User: How does this starting antibody Fv sit on its target, a thermonuclease family protein from Phenylobacterium sp.?

Target: MPSYLGKGKTFSGPVTYVGDADSLCVAVGGRAPENLVEVRVADFYGPEINAPGGRDGKATLERIVKDRHVVCTAGRRSYDRVVATCRLGGVTIGDLMRGAGVEEGGNGR

Starting design: VH: QVQLQESGPGLVKPSETLSLTCAVSGYSNISEYYLGWIRQPPGKGLEWIGSILLSEFTSYNPSLKSRVTISVDTSKNQFSLKLSSVTAADTAVYYCAGKELIYSGFGNWGQGTLVTVSS VL: QSVLTQPPSVSAAPGQKVTISCSGSSSNFGTQLISWYQQLPGTAPKLLIYDNNQRPSGIPDRFSGSKSGTSATLGITGLQTGDEADYYCGTPGRGASFVFGGGTKLEIK

Model: All structures and outcomes here are computed predictions, not measurements. Numbering is sequential along each chain; H: and L: mark the binder's heavy and light chains, and target residues have no prefix.

In CDR-H2, H:L54 lies against helical R63 and I64, H:E56 forms a salt bridge with R63, and H:F57 meets A100. In CDR-H3, H:L101 and H:I102 cover R68 and L88. L:T31 hydrogen-bonds to R87, while L:L33 and L:P92 line the G89–V91 loop.

User: What happens with H:F57V, H:L101E, H:Y103I and L:G93L?

Model: Predicted affinity is lower. No reliable pose emerges, but shrinking the ring on A100 and putting a charge beside L88 may cost hydrophobic contact.

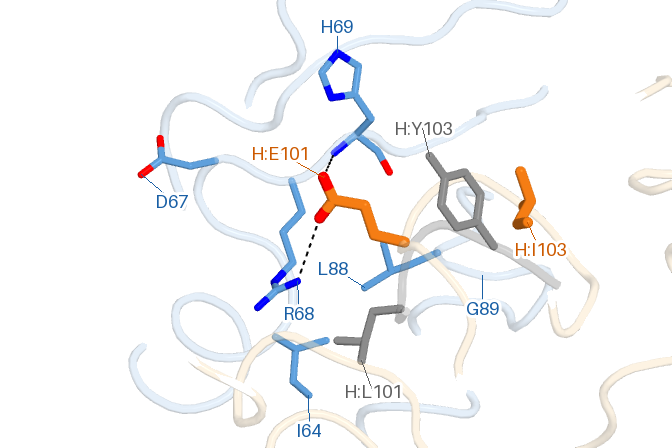
H:L101E and H:Y103I near R68 and L88, with old side chains gray, new ones orange and target residues blue. Throughout, dashed lines are the polar contacts of just the one model drawn; the discussion ignores those that don't recur across predictions.

User: And H:L101Y, H:I102H, H:S104L and L:L33Y?

Model: The calculation strongly disfavors them. Placement is uncertain, though larger side chains could crowd the L88–G90 loop.

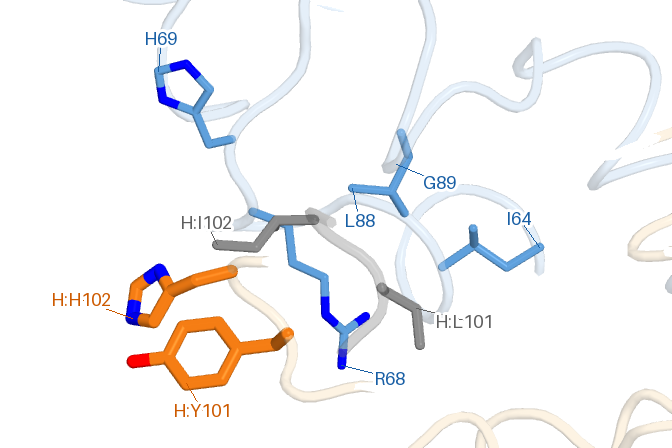
H:L101Y and H:I102H near R68 and L88, overlaid on the earlier pose.

User: What about H:E32L, H:F57I, H:S104V and L:G93D?

Model: This set is predicted to be damaging. It removes the ring on A100 and a CDR-H1 acid near R68, but the new contacts are unresolved.

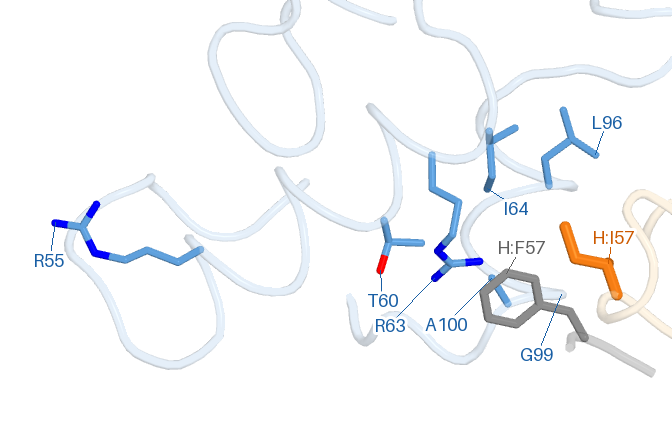
H:F57I near I64, L96 and A100.

User: How do H:I102Q, L:L33F and L:A96R fare?

Model: Predicted affinity is much lower, with no dependable pose. A polar amide by L88 and added bulk by G90 and L96 may fit poorly.

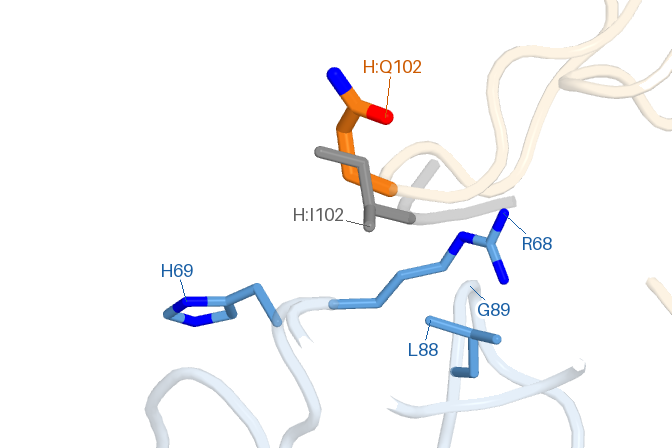
H:I102Q near R68 and L88, overlaid on the earlier pose.

User: And H:L53Q, H:L101G, H:I102L and H:Y103F?

Model: They are heavily disfavored by the calculation. Glycine deletes a side chain covering R68 and L88 and may loosen CDR-H3, though the model cannot place this variant.

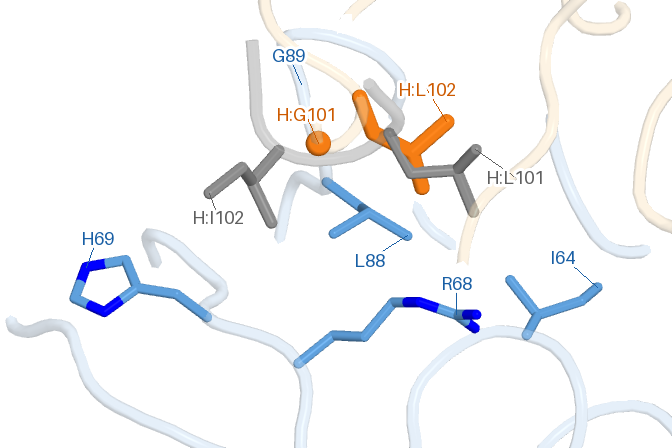
H:I102L and H:L101G near R68 and L88, overlaid on the earlier pose.

User: What of H:L53K, H:I102V and L:G95P?

Model: The predicted damage is large, and the pose unsettled. Valine shortens the side chain on L88, while proline might distort CDR-L3 near D95.

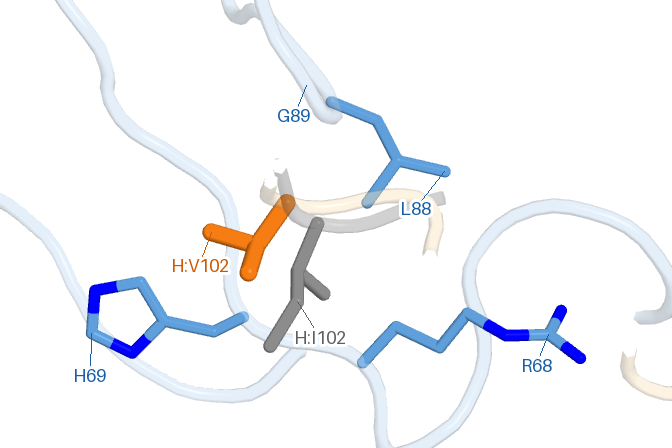
H:I102V near R68 and L88, overlaid on the earlier pose.

User: What about H:I102A, L:P92A and L:R94K?

Model: Predicted affinity is higher, making this the current lead. The binder shifts: H:A102 meets H69 instead of R68 and L88, L:A92 meets G90 instead of V91, and L:K94 still grazes D95. H:L54 leaves R63 and I64 for R68, and H:F57 gains I64 and L96. Smaller side chains may permit this reseating, but no mutation is isolated.

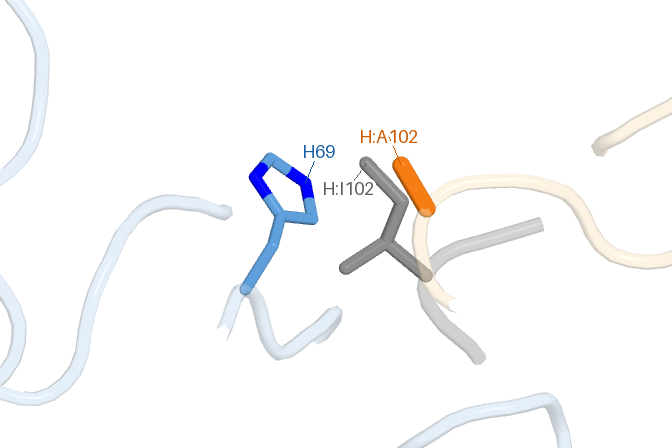
H:I102A beside H69, with the old binder overlaid on the new pose.

User: And H:L53I alone?

Model: The calculation favors it, and it is carried forward. This CDR-H2 residue gives up L88 and V91 and only brushes L96. Meanwhile H:Y34 gains V91, H:L101 gains R68 and L:Q32 gains R87, although H:L54 loses R68 and H:F57 loses I64. Isoleucine's different branching may let its neighbors settle.

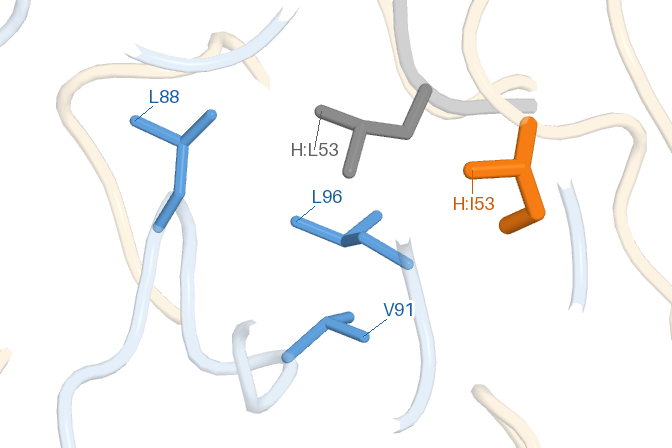
H:L53I near L88, V91 and L96.

User: How about H:Y34S, H:Y103R, L:L33V and L:G95T?

Model: Predicted affinity falls below the current lead's. Serine loses the CDR-H1 tyrosine's loop packing and hydrogen bond to the L88 backbone. In a shifted pose, L:V33 trades V71 and R87 for G90, and L:T95 trades a D95 hydrogen bond for contact with R98 and G99.

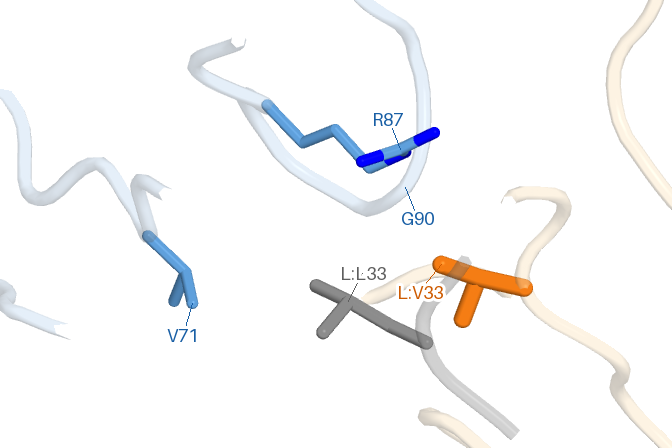
L:L33V near V71, R87 and G90.

User: And H:E56Q, H:F57S, H:L101Y and L:A96I?

Model: These are predicted to be very damaging. H:Y101 preserves leucine's contacts, so the cost probably lies elsewhere. The R63 salt bridge disappears, H:S57 loses L96 while gaining a hydrogen bond to the G99 backbone, and L:I96 only skims V91, where alanine fits closely.

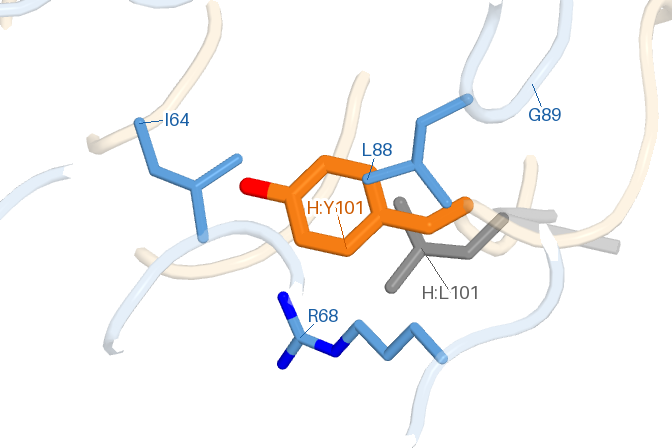
H:L101Y near R68, L88 and G89.

User: What do H:L101I, H:Y103L, H:S104R and L:Q32K do?

Model: They sharply lower predicted affinity and leave the pose uncertain. Lysine beside R87 may be repelled, and arginine may crowd G89 and G90.

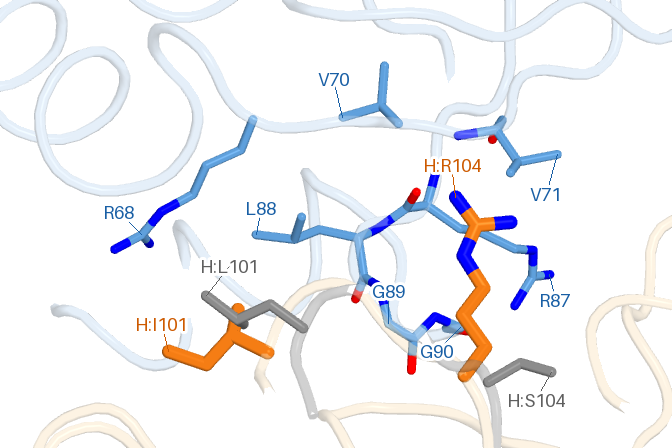
H:L101I and H:S104R near L88–G90, overlaid on the earlier pose.

User: And H:E32Q, H:Y34A and H:S104T?

Model: This trial is strongly disfavored by the calculation. H:A34 loses tyrosine's hold on L88, G89 and V91, H:Q32 loses a faint R68 contact, and H:T104 stays peripheral. L:T31 also loses its hydrogen bonds to R87, which new packing elsewhere apparently cannot offset.

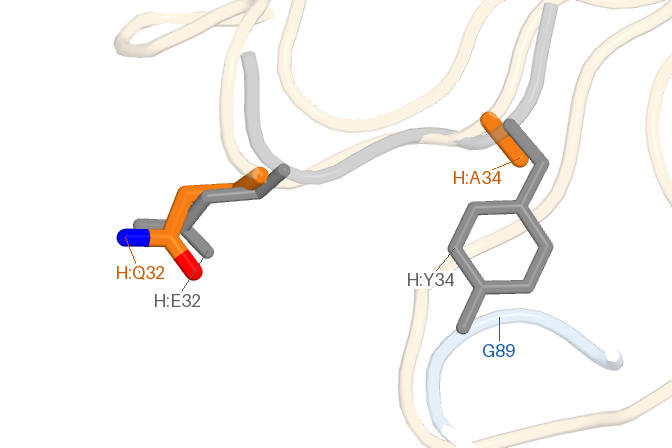
H:Y34A and H:E32Q with G89, the old binder overlaid on the new pose.

User: What about H:S104E, L:T31W and L:L33W?

Model: Predicted affinity is far lower. No trustworthy pose results, but tryptophans may be too large where CDR-L1 meets strand residues V71, T73, T85 and R87, and threonine's hydroxyl is gone.

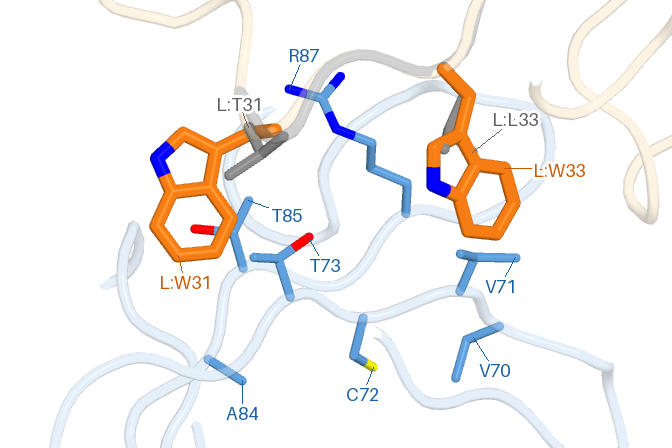
L:T31W and L:L33W near V71, T73 and R87, overlaid on the earlier pose.

User: And H:F57V, H:L101P, H:Y103K and H:S104T?

Model: They are predicted to be tolerated, with little change, so the current lead stays. H:V57 keeps L96 and G99 and adds A100, H:P101 retains the packing and G89 backbone bond, and H:T104 rests on G89. Losses elsewhere at V91, T85 and R87 may balance the gains.

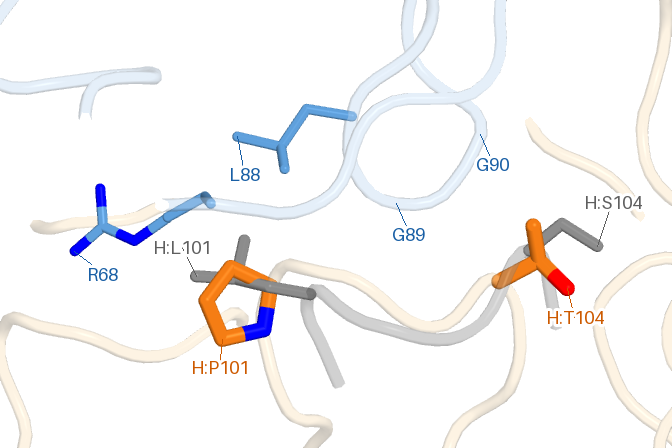
H:L101P and H:S104T near R68, L88 and G89.

User: How do H:K99G, H:L101I, H:Y103F and L:G95R fare?

Model: The set is predicted to be advantageous and becomes the current lead. H:G99 loses lysine's hydrogen bond to G89, while H:I101 releases R68 but keeps L88 and its backbone bond to G89. H:F103 stays marginal, and L:R95 keeps the backbone bond to D95. The benefit may be indirect, as H:L54 regains R68, H:F57 regains I64 and L:A92 meets G90.

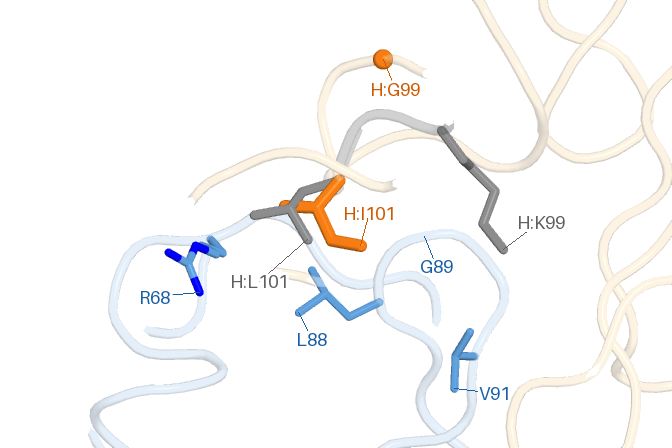
H:L101I and H:K99G near L88, G89 and V91.

User: What of H:Y34N, H:A102R and L:K94P?

Model: The calculation disfavors them. H:R102 lies more fully against H69, H:N34 loses light contacts with G89 and V91, and L:P94 still grazes D95. These contacts do not clearly explain the decline.

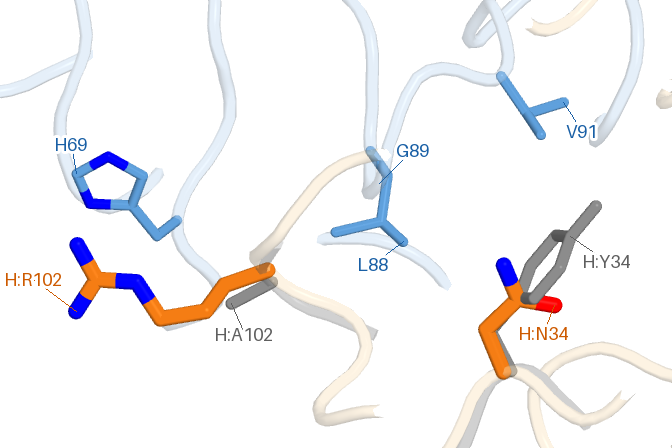
H:A102R and H:Y34N near H69, G89 and V91.

User: And H:I53L, L:K94P and L:F98W?

Model: Predicted affinity is about unchanged, and the current lead stands. H:L53 sits more firmly on V91, with H:I101 gaining R68 and H:A102 gaining H69. In CDR-L3, L:P94 remains peripheral and L:W98 makes no stable target contact.

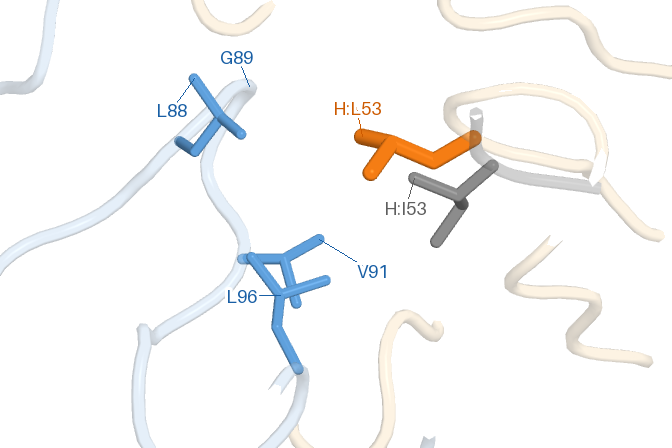
H:I53L near L88, V91 and L96.

User: What about H:Y34N, H:I53L, H:A102R and L:F98W?

Model: Predicted affinity is higher, and these mutations are kept. Glancing contacts become packing for H:L53 on V91 and H:R102 on H69, and H:I101 gains R68. H:N34 brushes G89, while L:W98 stays off the target. Each mutation appears earlier alongside L:K94P without benefit, so they may cooperate, or that proline may carry a cost.

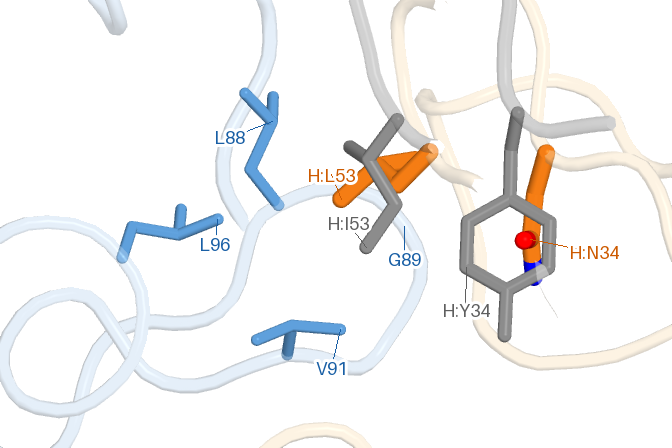
H:I53L and H:Y34N near L88, G89 and V91.

User: Which design is best overall?

Model: That last one, with a confidently modelled interface and far higher predicted affinity than the start.

Final design: VH: QVQLQESGPGLVKPSETLSLTCAVSGYSNISEYNLGWIRQPPGKGLEWIGSILLSEFTSYNPSLKSRVTISVDTSKNQFSLKLSSVTAADTAVYYCAGGEIRFSGFGNWGQGTLVTVSS VL: QSVLTQPPSVSAAPGQKVTISCSGSSSNFGTQLISWYQQLPGTAPKLLIYDNNQRPSGIPDRFSGSKSGTSATLGITGLQTGDEADYYCGTAGKRASWVFGGGTKLEIK

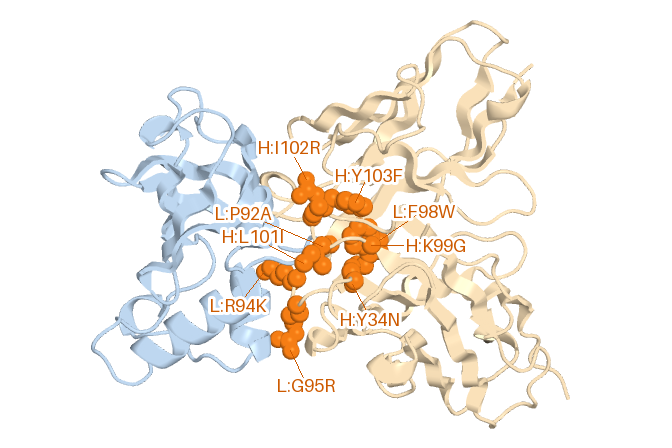
The final complex, with the target pale blue, the binder pale orange and side chains that differ from the start as orange spheres.

User: What does this target want from a binder?

Model: The predictions favor nonpolar side chains around the L88–V91 loop: H:I101 on L88, with a backbone bond to G89, H:L53 and L:A96 on V91, and small L:A92 on G90. Whether leucine or isoleucine suits H:53 seems to depend on its neighbors. They also favor hydrophobic H:F57 against the helices, acidic H:E56 and H:E32 opposite R63 and R68, H:L54 along R68, and H:R102 on H69. On the strands, L:T31 supplies hydrogen bonds to R87 and aliphatic L:L33 covers V71.

The disfavored sets suggest avoiding aromatics at L:31 and L:33, large or charged residues at H:104, and loss of those acids. Shrinking H:Y34 also looks costly while it grips the loop. These cautions all come from combined mutations, so each remains an inference.